# Fitting a minibinder to a phasin's helices

How can a small protein grip a helical surface where oily side chains lie among threonines, glutamines and charged groups? Covering the oily ones is generally favorable, while covering the polar ones costs them their hydrogen bonds to water. Here that problem is posed by a phasin domain-containing protein from Gammaproteobacteria.

Target sequence: MTNPAFDFNAIIESSKKAFEPALKFNALAVQGFERVARQQYAFAGELLEIAIKQMQLPSQAKDVNDLTAKQIELTTQLVEKTTQRSQDMIKLATEQQAELTKWYDQAAADYAAAAKKAA

Starting minibinder, 92 residues: GELSIFKKIYELLKSLDLSDEDDKVKLPWYINLFFAAIAIYIIGGSPEEKKEVKKYNKKVKKQMKELYKDDPEIWDKYKKLFDKVDKLFDQL

All structures and binding effects here come from computation rather than measurement. Each step mutates the binder and compares the result with the parent sequence, meaning the best design so far.

## 1. E21G+N32D+I42L+I43E

What does E21G+N32D+I42L+I43E, all in binder helix 2, do? Predicted affinity falls sharply. In the parent sequence, N32 hydrogen-bonds to target Q54 and T75, I43 rests on target F43, and E21 and I42 only graze the surface. The variant has no reliable docking arrangement. Burying new acidic groups may be costly, but no single mutation can be blamed.

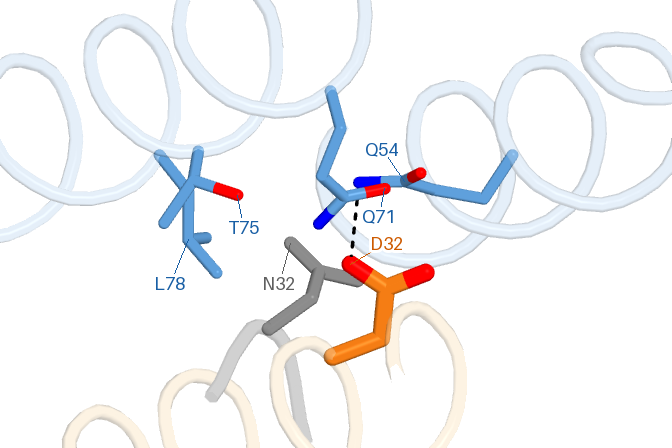
N32D beside target Q54, Q71, T75 and L78, with the old side chain gray, the new one orange and target residues blue. Throughout, dashed lines are the polar contacts of just the one model drawn; a bond that most other predictions lack is treated as absent in the text.

## 2. I5E

Does I5E, in helix 1, matter? Computed binding goes down steeply. Binder I5 has no consistent target contact, so the interface does not explain why the variant's placement becomes uncertain. Glutamate might disturb the binder's own fold.

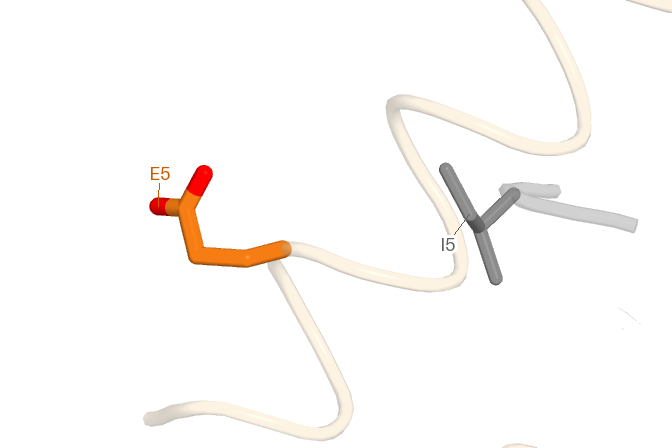
I5E overlaid on the earlier pose, with no target residue near enough to draw.

## 3. K77F

How does K77F fare in helix 4? It comes out behind in the prediction. Binder K77 lies against target I72, a plausible partner for an aromatic ring, yet the variant cannot be placed with confidence. Lysine may suit the spot by offering a flexible carbon chain with a water-loving tip.

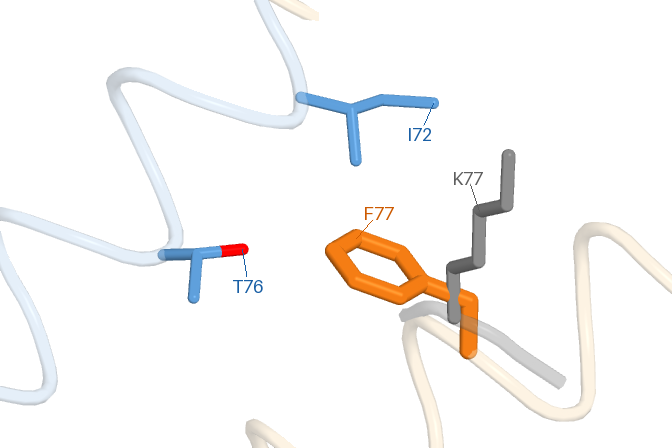
K77F near target I72 and T76.

## 4. E21R+F35R+L88A+Q91M

What follows from E21R+F35R+L88A+Q91M, spanning helices 2 and 4? The combination is expected to reduce affinity. Binder F35 originally covers target T75 and V79, and L88 meets target T83, while E21 and Q91 make little contact. The new arrangement is uncertain. Lost hydrophobic packing at 35 and 88 is a possible cause, though neither is isolated.

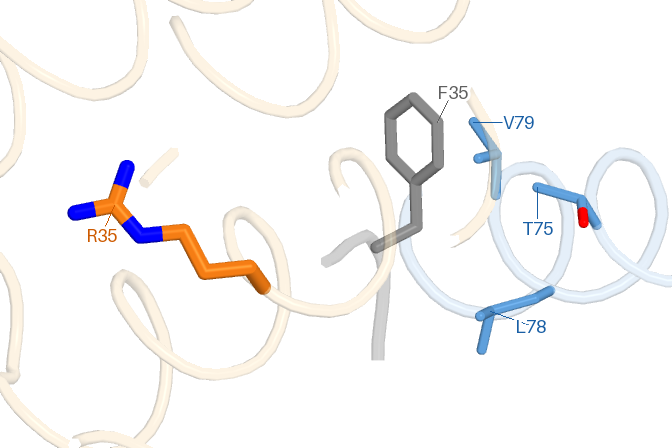
F35R superimposed on the earlier pose, with target T75, L78 and V79.

## 5. A39Q+I43R+I74F+L88M

And A39Q+I43R+I74F+L88M, on the same helices? This variant is inferior by the score. Beforehand, binder A39 and I43 both touch target F43, I74 skims target T68 and I72, and L88 meets target T83. No dependable complex emerges afterward. Long polar side chains may crowd the area around target F43, but the other mutations could also contribute.

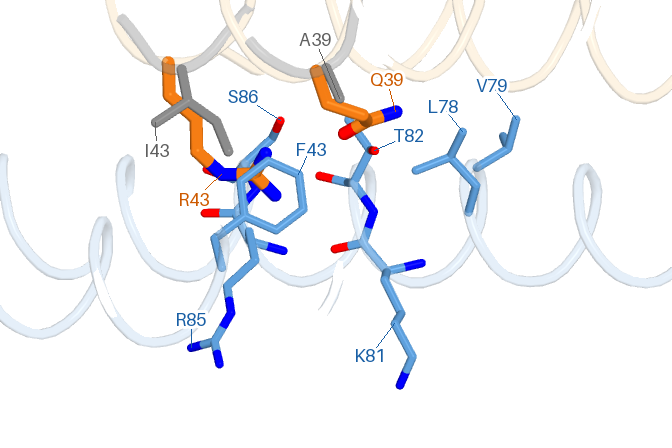
I43R and A39Q laid onto the earlier pose, near target F43, T82, R85 and S86.

## 6. K84W

What happens with K84W in helix 4? Predicted affinity falls. Binder K84 leans on target V79, and with tryptophan the binding geometry becomes unclear. A rigid double ring may fit less easily than lysine, or the lost charge may matter.

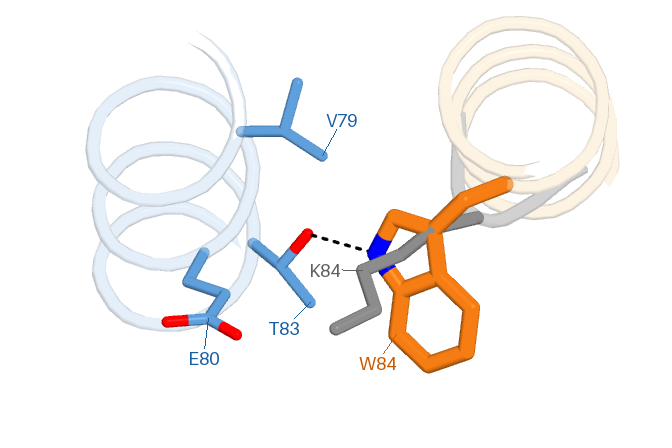
K84W with target V79, E80 and T83.

## 7. E21Y

What does an aromatic ring do in E21Y? Computed binding drops a long way. Binder E21, in helix 2, merely brushes target V64, and the variant has no trustworthy placement. So faint a contact does not explain the loss.

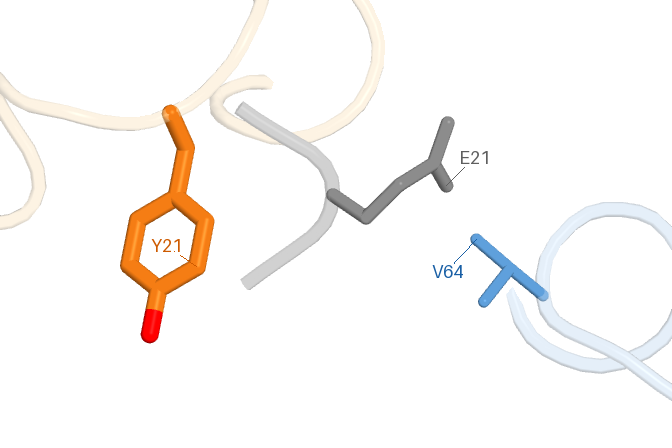
E21Y overlaid on the earlier pose beside target V64.

## 8. L81R

How does the complex respond to L81R? The variant comes out far behind in the prediction. From helix 4, binder L81 nestles against target T75, T76 and V79. Arginine probably brings too much length and charge into this sheltered spot, although its own contacts cannot be assigned.

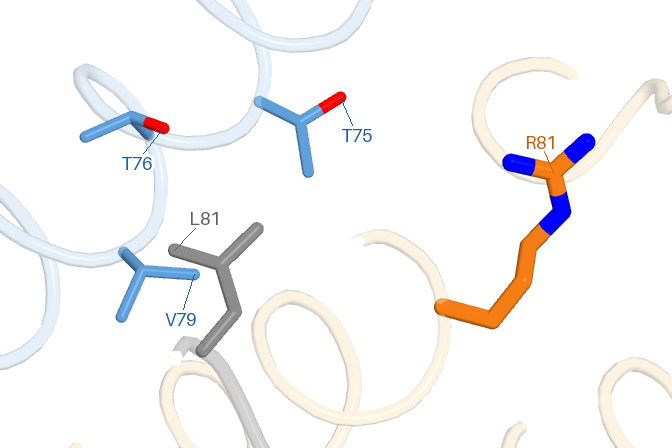
L81R superimposed on the earlier pose, facing target T75, T76 and V79.

## 9. E21D

What if position 21 keeps its charge but shortens, as in E21D? Predicted affinity falls greatly. The light touch of binder E21 on target V64 gives way to an uncertain complex. Charge alone evidently cannot stand in for glutamate, and the contacts do not say why.

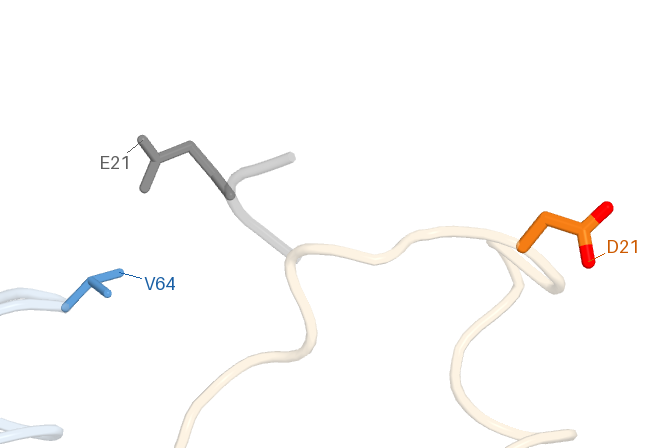
E21D laid onto the earlier pose near target V64.

## 10. Y78R

What is the effect of Y78R in helix 4? It is expected to reduce affinity substantially. Binder Y78 presses against target I72, whereas the arginine variant finds no well-defined position. An aromatic face probably covers that isoleucine better than a charged group does.

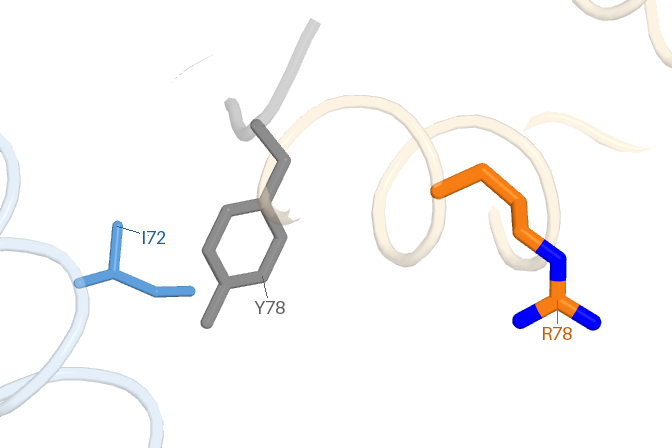
Y78R overlaid on the earlier pose with target I72.

## 11. V25I

Does one extra carbon, in V25I, make a difference? The variant is far inferior by the score. Binder V25, in helix 2, fits against target V64 and L67, and with isoleucine the docking is unreliable. Both side chains are hydrophobic and branched, so the contacts offer no clear explanation.

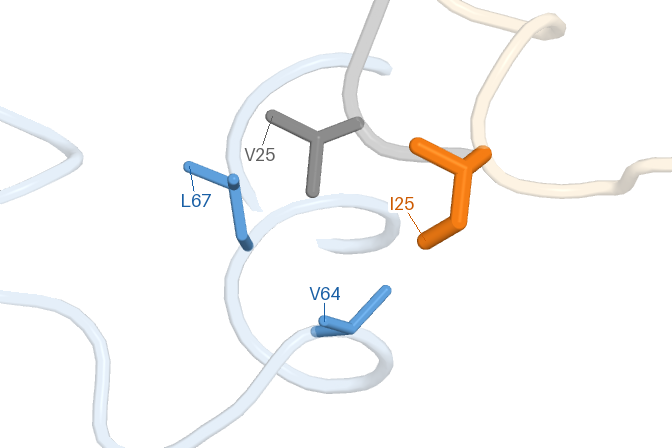
V25I superimposed on the earlier pose, beside target V64 and L67.

## 12. N32F

What comes of trading an amide for a ring with N32F? Predicted affinity rises sharply, and this becomes the parent sequence. Binder N32, in helix 2, hydrogen-bonds to target Q54 and T75. Phenylalanine gives up those bonds, stays against Q54 and reaches target I50, L74 and L78. Covering this hydrophobic cluster appears to be worth much more than the polar bonds, which water can also supply.

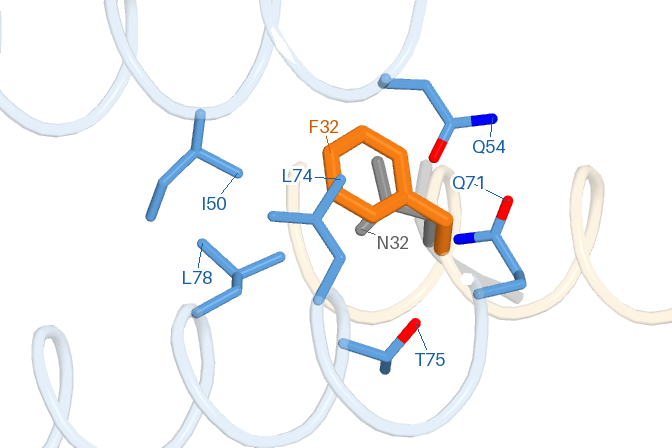
N32F among target I50, Q54, L74, T75 and L78.

## 13. F32W

How does a larger ring, F32W, compare? Computed binding goes down heavily. Tryptophan keeps target I50 and Q54 and touches A51 and T75, but loses phenylalanine's contacts with target L74 and L78. Its shape seems to keep it from settling against the leucines.

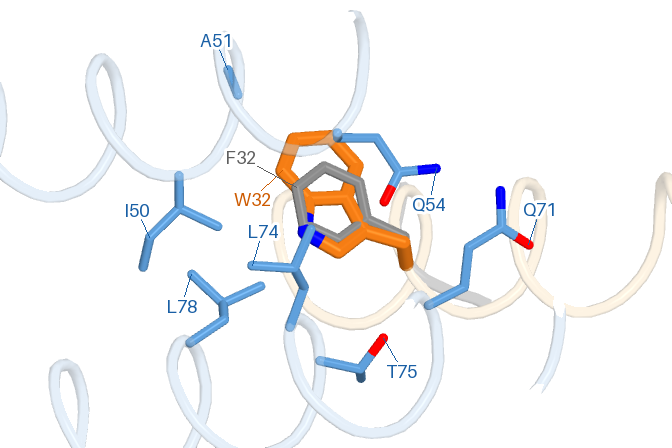
F32W with target I50, A51, Q54, L74, T75 and L78.

## 14. V25M

What about an unbranched side chain, V25M? Predicted affinity is about unchanged, so valine stays. In the current parent sequence V25 touches target V64, while methionine touches target L67 instead. One hydrophobic contact apparently replaces another of similar value.

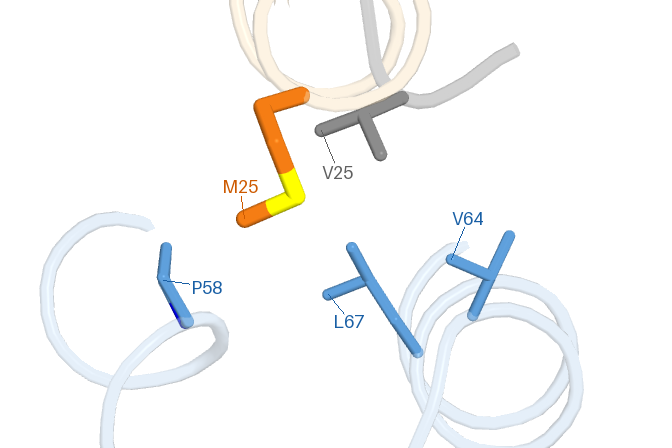
V25M near target P58, V64 and L67.

## 15. I43M

What does I43M do farther along helix 2? It comes out ahead in the prediction and is carried forward. Methionine preserves isoleucine's contact with target F43 and adds both packing and a backbone hydrogen bond with target Q40. Removing the branch near the backbone may let this part of the helix sit more comfortably.

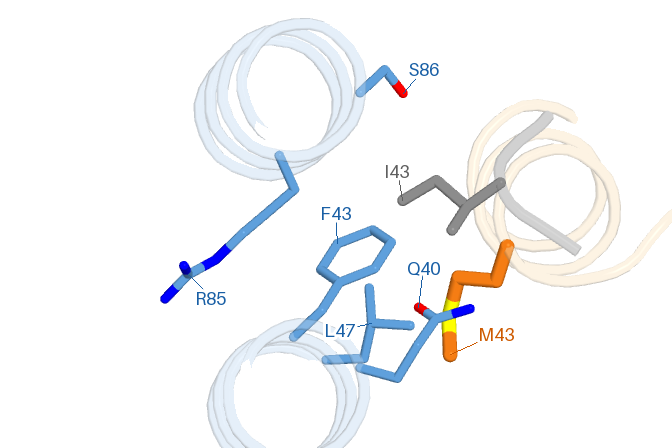
I43M beside target Q40, F43, L47, R85 and S86.

## 16. P28A+F32I+K77Y+L88W

Where does P28A+F32I+K77Y+L88W lead? Predicted affinity falls steeply. Binder positions 28 and 77 keep their target partners, Q71 and I72. Position 88 leaves target S86 for V79, T82 and T83, hydrogen-bonding to the last. However, binder I32 lacks phenylalanine's contacts with target I50 and T75, and binder M43 stops packing against target Q40. These losses may outweigh the gains here and elsewhere, though the mutations cannot be judged separately.

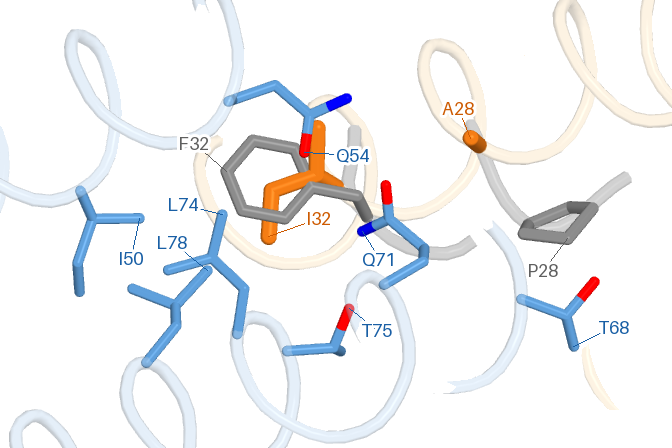
F32I and P28A with target I50, Q54, Q71, L74, T75 and L78.

## 17. M43Q

How does a polar replacement, M43Q, perform? Computed binding holds roughly level, and methionine is retained. Glutamine still lies against target F43 and hydrogen-bonds to target Q40, while binder Q91 gains a hydrogen bond to target Q87. A flexible, uncharged side chain may matter more here than a purely oily one.

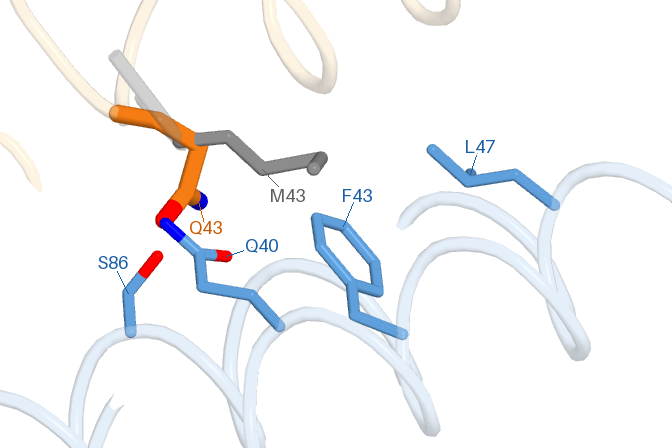
M43Q near target Q40, F43, L47 and S86.

## 18. W29V+I31L+G44F+L88I

What results from W29V+I31L+G44F+L88I? The set is expected to enhance affinity and joins the parent sequence. In helix 2, valine loosens position 29's contact with target Q54, position 31 loses its faint touch on target T75, and F44 reaches target Q40, where glycine had no steady partner. In helix 4, position 88 shifts from target S86 to T82 and T83.

Binder M43 also gains target R85 and M89, and binder K84 exchanges packing on target T83 for a salt bridge with target E80. A closer fit at this end of the site may explain the gain, but the credit belongs to the whole set.

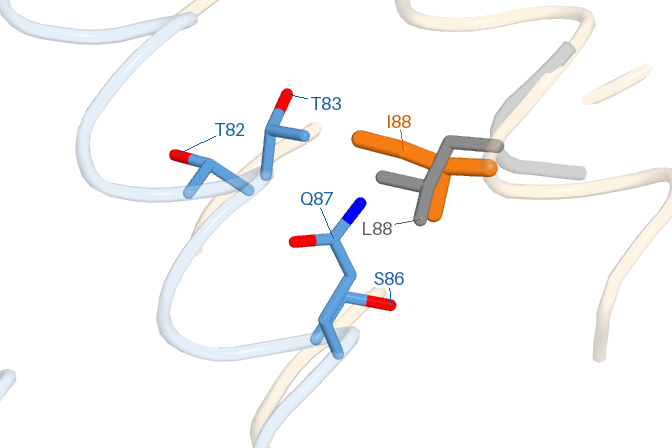
L88I beside target T82, T83, S86 and Q87.

## 19. P28G+F35K+A39G+L92V

How does P28G+F35K+A39G+L92V turn out? It is far inferior by the score and is not kept. The glycines barely reach target Q71, F43 and T82, which binder P28 and A39 cover between them. Binder K35 keeps target T75 and V79 but brings a charge, and loop residue 92 loses target I90. Elsewhere, binder V25 gains target L67 while binder I42 loses target T82. Thinner packing, a floppier helix and buried charge could all contribute.

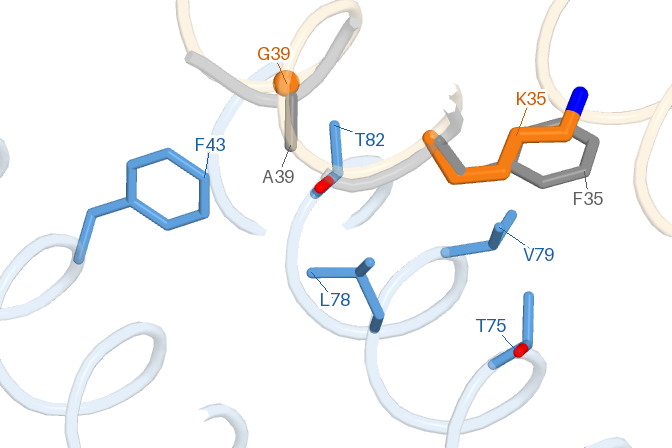
F35K and A39G with target F43, T75, L78, V79 and T82.

## The resulting design

The best design comes from step 18 and carries W29V+I31L+N32F+I43M+G44F+L88I. Its predicted affinity is far above that of the start, and its interface is modelled with confidence.

Final sequence: GELSIFKKIYELLKSLDLSDEDDKVKLPVYLFLFFAAIAIYIMFGSPEEKKEVKKYNKKVKKQMKELYKDDPEIWDKYKKLFDKVDKIFDQL

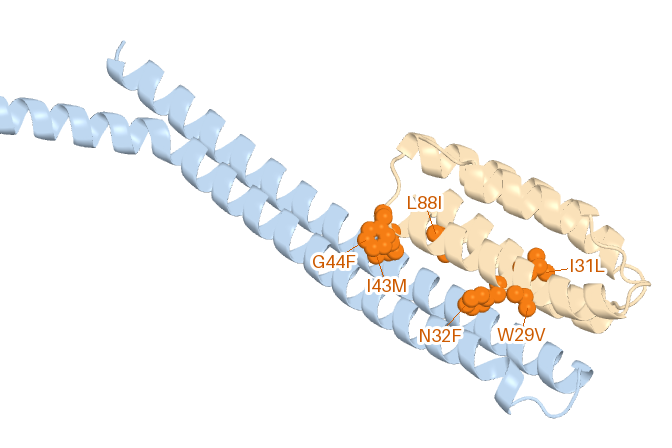
The final complex, with the target pale blue, the binder pale orange and side chains that differ from the start as orange spheres.

The predictions favor a largely hydrophobic face built from binder helices 2 and 4. The clearest preference is for phenylalanine at 32, against target I50, L74 and L78, where asparagine and tryptophan both do much worse. Position 43 favors a flexible, neutral methionine or glutamine beside target Q40 and F43. In helix 4, aromatic Y78 suits target I72, and aliphatic L81 suits target T75, T76 and V79. Support for binder P28, F35, small A39, F44 and I88 comes only from combined mutations.

On the evidence of the starting design, the predictions also favor keeping binder I5, E21, V25, K77 and K84, although methionine at 25 is tolerated later. They argue against putting charge at the hydrophobic contacts, and against adding a large ring merely because an oily neighbor is near: the side chain's shape has to match the patch it covers.